# Substitutions in an antibody Fv modelled against a VbhA antitoxin domain

## The starting design

The starting design was an antibody Fv, with a heavy chain (HC) and a light chain (LC), set against the antitoxin VbhA domain-containing protein from Micrococcales.

Target sequence: MTLDDLLQSYAAGAVDRAQLVDELVRWNYAPQARPADELDDLLVDPPGSFADVEHALRQGLIDDALFDEVADRIEAEATA

Starting design: VH: QVQLTESGPGLVAPSQSLSITCTVSGFYSNVYLDHWVRQPPGKGLEWLVVIFASGDTDYNSALKSRLSISKDNSKSQVFLKMNSLQTDDTAMYYCARGPAMKYWGQGTTLTVSS VL: DIELTQSPATLSVTPGDSVSLSCRASQSVGNDLHWYQQKSHESPRLLIKYATQSISGIPSRFSGSGSGTDFTLSINSVETEDFGMYFCQQTYSGDRTFGGGTKLEIK

All structures and binding changes were computed rather than measured, reflecting how a structure prediction model rated each variant's interface. Numbering is sequential along each chain and follows no antibody scheme.

The Fv lay across a largely helical, acidic surface. HC Val31, Leu33 and Pro99 covered a hydrophobic patch formed by target Phe50, Phe67 and Ile74, while HC Phe27, Tyr32 and Tyr103 gathered around target Glu75. CDR-H2 met target Glu54 and Arg58. LC Tyr50 and Thr91 hydrogen-bonded to target Asp64, and the framework residue LC Lys49 formed salt bridges with target Asp68 and Asp72.

## CDR-L2 and the heavy-chain aromatics

The mutant LC Tyr50→Asn, compared with the starting design, was predicted to bind far worse. The tyrosine had hydrogen-bonded to both the backbone and side chain of target Asp64 and rested against Asp64, Ala65 and Asp68. With asparagine, the Fv could not be placed reliably. A short amide probably cannot match the ring's reach or its coverage of the helix. Tyrosine was retained.

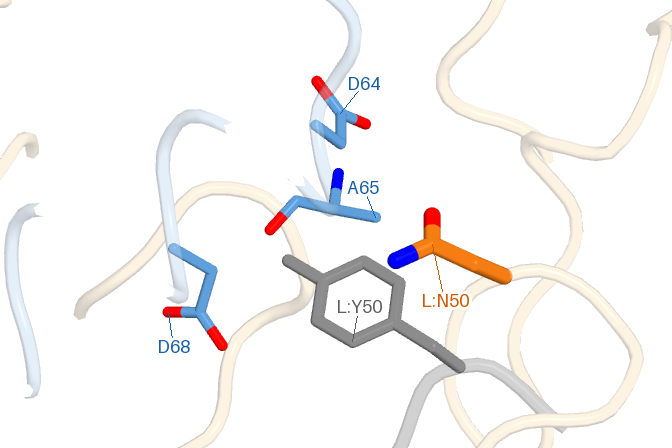
LC Tyr50→Asn beside target Asp64, Ala65 and Asp68, with the old side chain in gray, the new one in orange and target residues in blue. These views use one predicted model apiece and draw its polar contacts as dashes; the text goes by what most predictions agree on, which may be fewer bonds.

With HC Phe52→Leu, the prediction was that binding would be compromised. Both side chains lay against target Glu54 from CDR-H2, and the mutant even gained a hydrogen bond between HC Tyr32 and target Asp72. The contacts therefore did not explain the loss, although a flat ring may fit this surface better than a branched chain. The substitution was dropped.

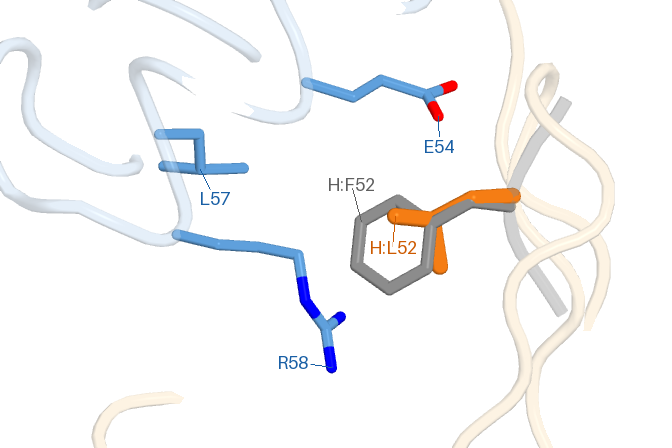
HC Phe52→Leu beside target Glu54, Leu57 and Arg58.

In silico, HC Tyr32→Gln together with HC Asp58→Asn left affinity about the same. In CDR-H1, glutamine kept the hydrogen bond to target Glu75 and added one to Asp72, but lacked the ring's packing. Neutralizing HC Asp58 removed its salt bridge with target Arg58. HC Ser29 also came against target Glu75 as HC Tyr103 let go of it. Gains and losses may have cancelled, and neither substitution was kept.

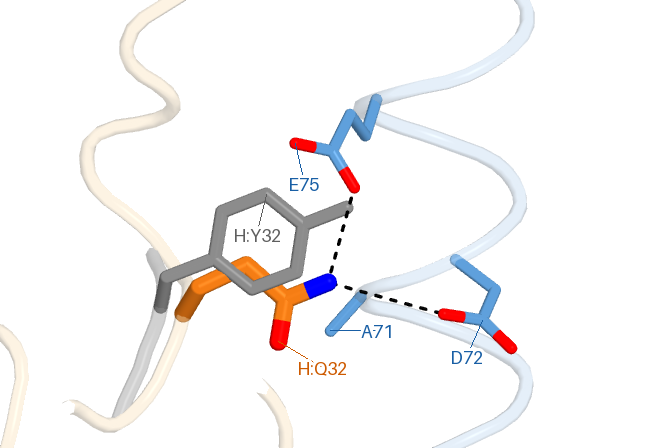
HC Tyr32→Gln beside target Ala71, Asp72 and Glu75.

What HC Tyr103→Asn and LC Tyr50→Thr produced together was far weaker predicted binding. The tyrosines had supplied hydrogen bonds and packing to target Glu75 and the Asp64 region, respectively, and no dependable complex emerged without them. Their effects could not be separated, though the earlier LC Tyr50 mutant suggested that losing that ring might suffice. The starting design remained the best so far.

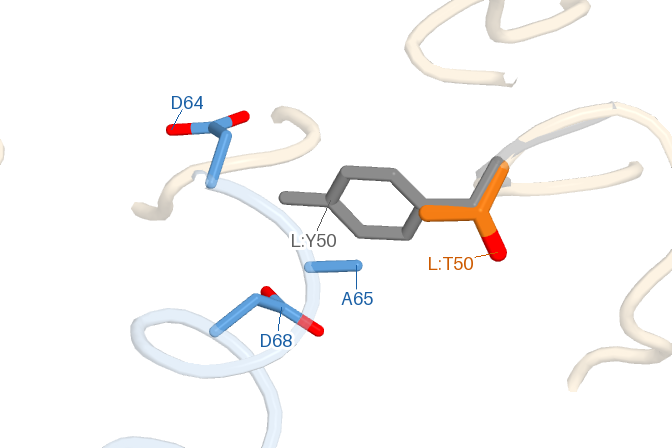
LC Tyr50→Thr, laid onto the earlier design's pose, beside target Asp64, Ala65 and Asp68.

Set against the starting design, HC Tyr32→His was predicted to bind better. Histidine hydrogen-bonded to and lay against target Glu75, just as tyrosine had, while HC Tyr103 lost its hold on that glutamate. The contacts offered no clear cause. A compact ring that donates hydrogen bonds and can take up positive charge may suit this acidic site better than either tyrosine or glutamine. This mutant became the best design so far.

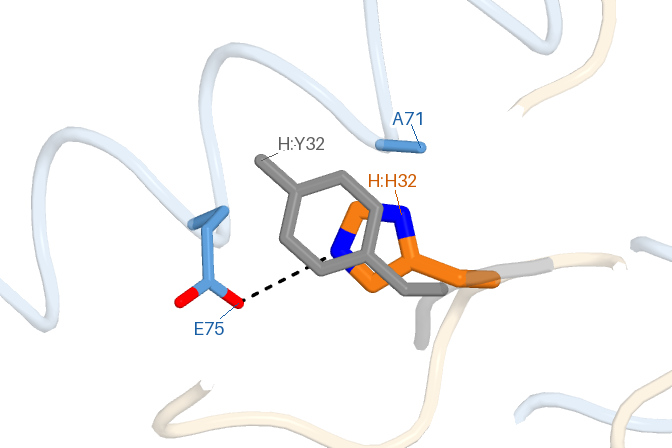
HC Tyr32→His beside target Ala71 and Glu75.

## Target Asp64 and the hydrophobic patch

When LC Asp32→His and LC Tyr50→Met were added, binding was expected to be severely compromised. LC Asp32, in CDR-L1, had sat close to the like charge of target Asp64, and LC Tyr50 had bonded to that residue's backbone while covering the adjoining helix. The mutant had no trustworthy placement. Any relief of repulsion was plausibly outweighed by methionine's lack of a ring and hydroxyl, although the histidine could also have contributed. Both were discarded.

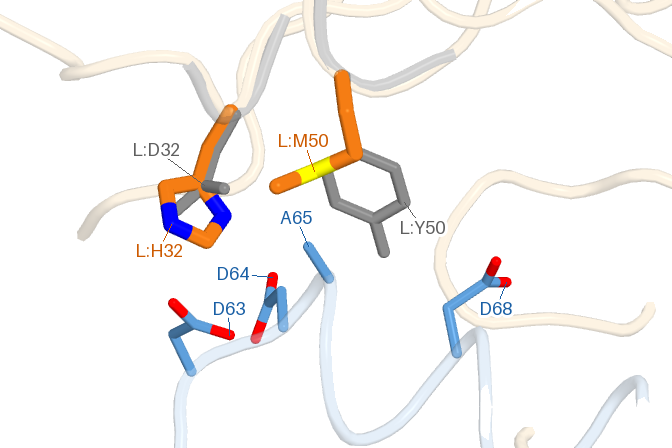
LC Tyr50→Met and LC Asp32→His, laid onto the earlier design's pose, beside target Asp63, Asp64, Ala65 and Asp68.

By computation, LC Thr91→Ala did not appreciably alter affinity. Removing this CDR-L3 hydroxyl abolished a hydrogen bond to target Asp64, which alanine only grazed. Meanwhile, LC Asp32 settled against target Asp64, and HC Tyr103 regained target Glu75. The threonine's bond appeared either dispensable or readily compensated, and the best design so far stayed unchanged.

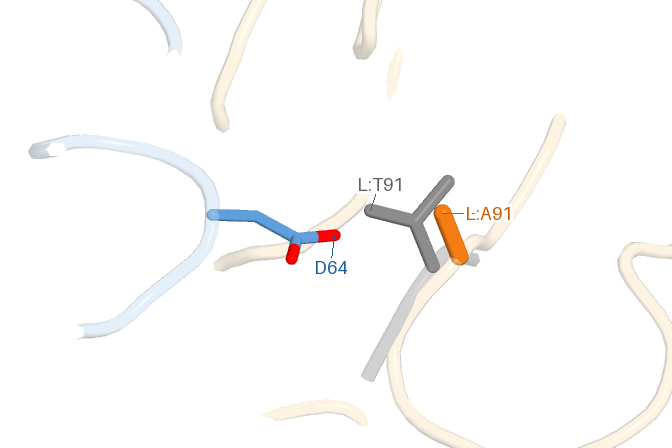
LC Thr91→Ala beside target Asp64.

HC Val31→Ser produced weaker modelled binding. Valine had nestled among target Phe50, Ala71 and Ile74, whereas serine kept Phe50 and Ala71 but no longer reached Ile74. HC Tyr103 again engaged target Glu75 without making up the difference. A small polar group was probably a poor match for this nonpolar patch, and valine stayed.

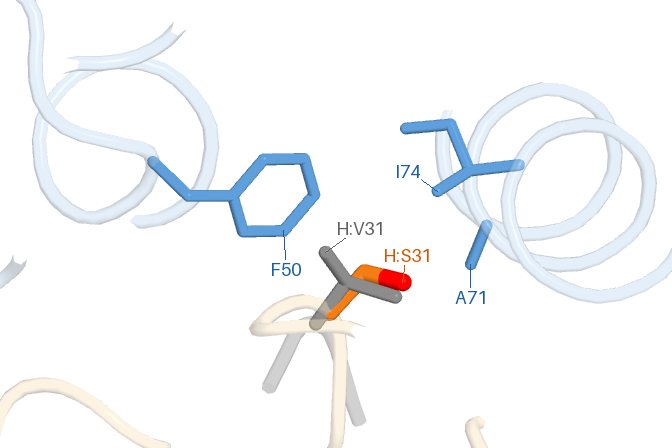
HC Val31→Ser beside target Phe50, Ala71 and Ile74.

The mutant carrying HC Leu33→Gln and HC Pro99→Ser, relative to the best design so far, was predicted to bind better. Both original residues had leaned on target Phe67. Glutamine only brushed target Leu57, Asp64 and Phe67, and serine, in CDR-H3, preserved just the proline's contact with target Asp68. Elsewhere, HC Phe27 picked up target Ala78 and Thr79, and HC His32 met target Ala71. Since local packing decreased, the benefit may have come from the loops resettling, and neither substitution could be credited alone. Both were carried forward with HC His32.

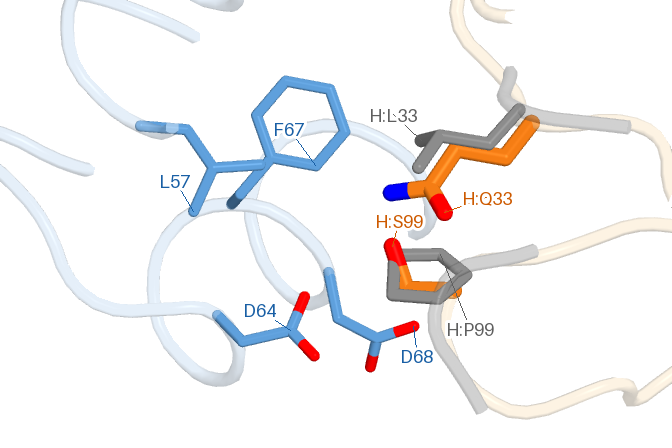
HC Pro99→Ser and HC Leu33→Gln beside target Leu57, Asp64, Phe67 and Asp68.

## CDR-H2 and CDR-L1

With HC Phe52→Lys and HC Asp58→Trp, binding was expected to suffer greatly. The pair removed both the ring lying on target Glu54 and a salt bridge to target Arg58, and no reliable binding mode was found. Lysine might seem a natural partner for glutamate, but it offers no flat face, and tryptophan may have crowded the site. Neither was adopted.

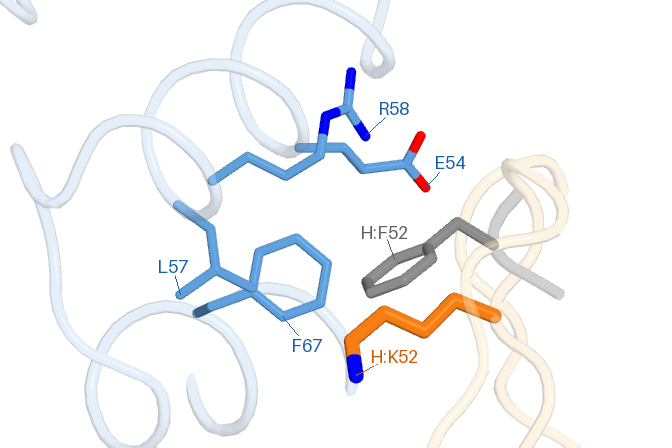
HC Phe52→Lys beside target Glu54, Leu57, Arg58 and Phe67.

In silico, LC Asp32→Asn left affinity essentially unaltered. The amide removed a negative charge near target Asp64 and made only glancing contact with it. The apparent repulsion thus seemed to cost little, perhaps because solvent screened it, and the aspartate remained.

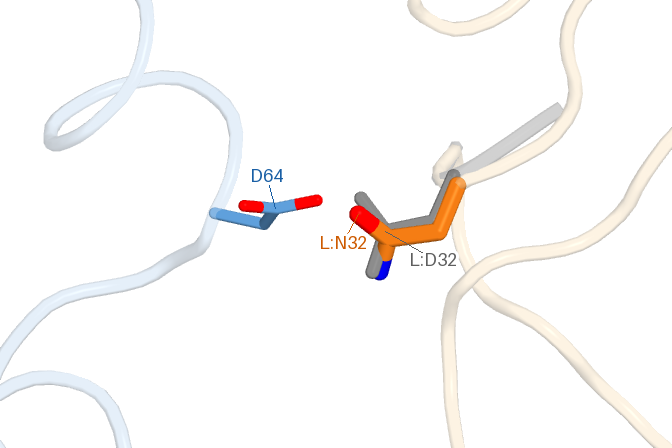
LC Asp32→Asn beside target Asp64.

What HC Phe52→Val produced was far weaker predicted binding. With valine replacing the ring that had covered target Glu54, the complex could not be modelled with confidence. Alongside the leucine and lysine mutants, this suggested a need for a broad aromatic surface, which leucine partly imitated and the shorter valine could not. Phenylalanine was retained.

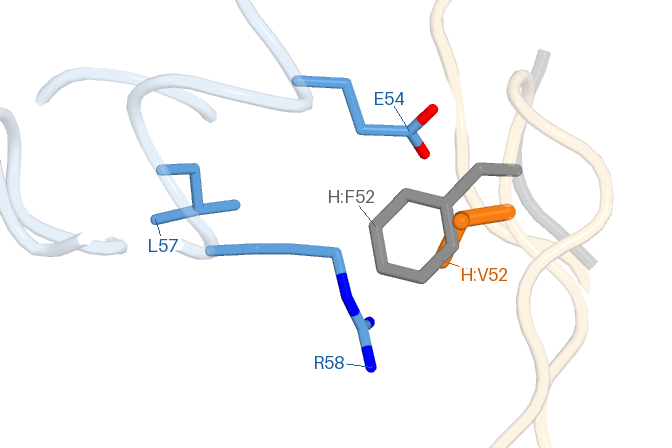
HC Phe52→Val beside target Glu54, Leu57 and Arg58.

## Along the target's C-terminal helix

Compared with the best design so far, HC Val31→Ala with LC Thr91→Ser was computed to bind worse. Serine preserved the hydrogen bond to target Asp64, while alanine kept target Phe50 and Ala71 but fell short of Ile74. HC Ser29 and His32 lost contacts with target Glu75, and HC His32 also left Ala71. New packing by HC Asn30, Gln33 and Phe52 on target Gln32, Phe67 and Leu57, respectively, did not compensate. The resemblance to HC Val31→Ser pointed to the missing valine without isolating it, and the pair was dropped.

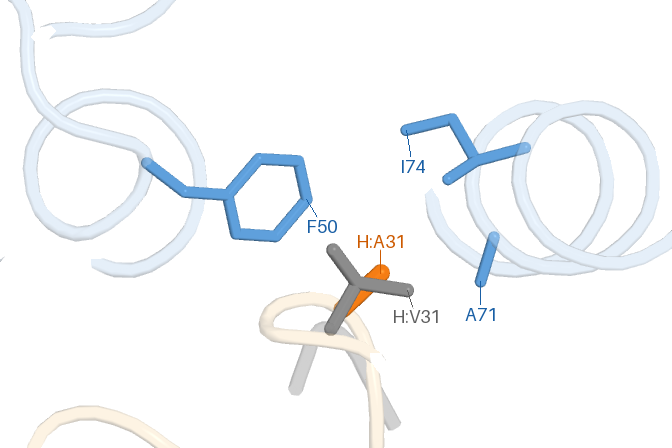
HC Val31→Ala beside target Phe50, Ala71 and Ile74.

With HC Ala100→Glu, the prediction was of badly compromised binding. This CDR-H3 alanine had been in marginal contact with target Asp68, and the mutant yielded no credible pose. A longer, negatively charged side chain near target Asp68 and Asp72 would probably bring repulsion and crowding. Alanine stayed.

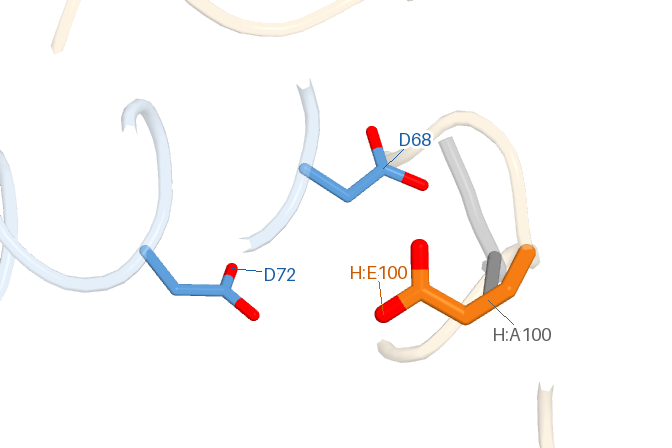
HC Ala100→Glu beside target Asp68 and Asp72.

In silico, HC Tyr28→Ser raised affinity for the target. The tyrosine had made no consistent contact, whereas serine lay against target Ala78 and hydrogen-bonded through its backbone to target Glu75. Neighboring HC Ser29 gained backbone and side-chain bonds to that glutamate, and HC His32 packed against it. In exchange, HC Phe27 left target Ala78 and Thr79, and HC His32 left target Ala71. Removing the bulky ring apparently let CDR-H1 close around the carboxylate. This mutant became the best design so far.

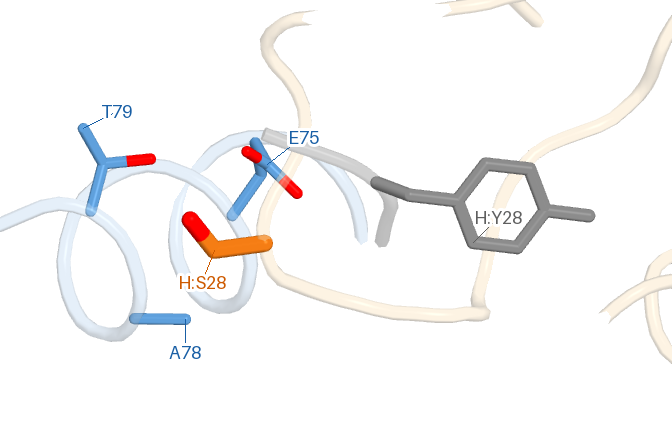
HC Tyr28→Ser beside target Glu75, Ala78 and Thr79.

HC Val31→Trp with HC Ser54→Asn produced far weaker modelled binding. Tryptophan kept valine's partners and also reached target Leu24, Val53, Phe67 and Val70. Asparagine retained the backbone bond to target Glu54 but lost serine's side-chain bond to it and the packing on target Ala51. Among other shifts, HC Ser28 gained a bond to target Glu75 but left Ala78, and HC Ser29 lost its backbone bond to that glutamate. The large ring may have displaced CDR-H1, or the lost serine hydroxyl may have mattered more. Despite the wider hydrophobic contact, neither substitution was kept.

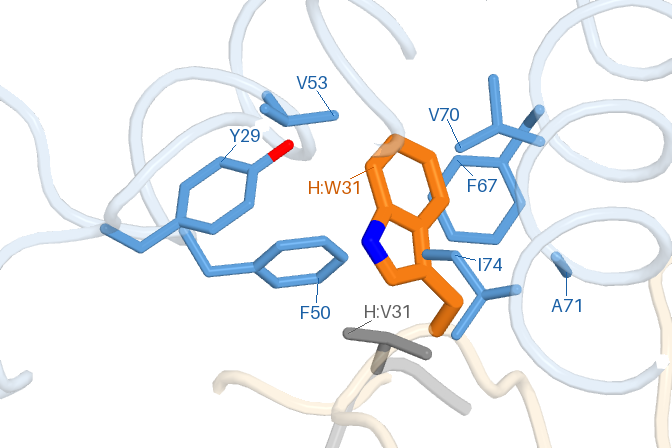
HC Val31→Trp among target Tyr29, Phe50, Val53, Phe67, Val70, Ala71 and Ile74.

## The complete interface

The best design overall carried HC Tyr28→Ser, Tyr32→His, Leu33→Gln and Pro99→Ser, with the LC unchanged. It was predicted to bind far better than the starting design, and its interface was modelled with confidence.

Final design: VH: QVQLTESGPGLVAPSQSLSITCTVSGFSSNVHQDHWVRQPPGKGLEWLVVIFASGDTDYNSALKSRLSISKDNSKSQVFLKMNSLQTDDTAMYYCARGSAMKYWGQGTTLTVSS VL: DIELTQSPATLSVTPGDSVSLSCRASQSVGNDLHWYQQKSHESPRLLIKYATQSISGIPSRFSGSGSGTDFTLSINSVETEDFGMYFCQQTYSGDRTFGGGTKLEIK

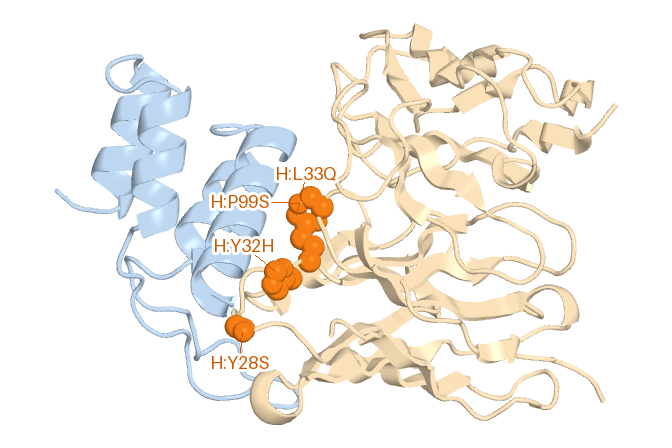
The whole final complex, with the target in pale blue, the binder in pale orange and side chains that differ from the start as orange spheres.

The predictions favored a binder that met this target's carboxylates with hydrogen-bond donors, including backbone amides. HC Ser28, Ser29 and His32 surrounded target Glu75, and HC Ala53 and Ser54 held target Glu54. Aromatic residues were preferred at LC 50, where tyrosine both bonded to and covered the target Asp64 region, and at HC 52, where phenylalanine lay over target Glu54. A medium-sized hydrophobic residue, valine, suited HC 31 against target Phe50, Ala71 and Ile74, while HC Gln33 and Ser99 were favored as a pair. Salt bridges from LC Lys49 to target Asp68 and Asp72 persisted but were never tested, whereas LC 32, LC 91 and, within a double mutant, HC 58 tolerated modest changes.

The predictions argued against replacing the rings at LC 50 or HC 52, shrinking HC 31, combining a bulky HC 31 with loss of HC Ser54, and placing an acidic side chain at HC 100 beside the target's aspartates.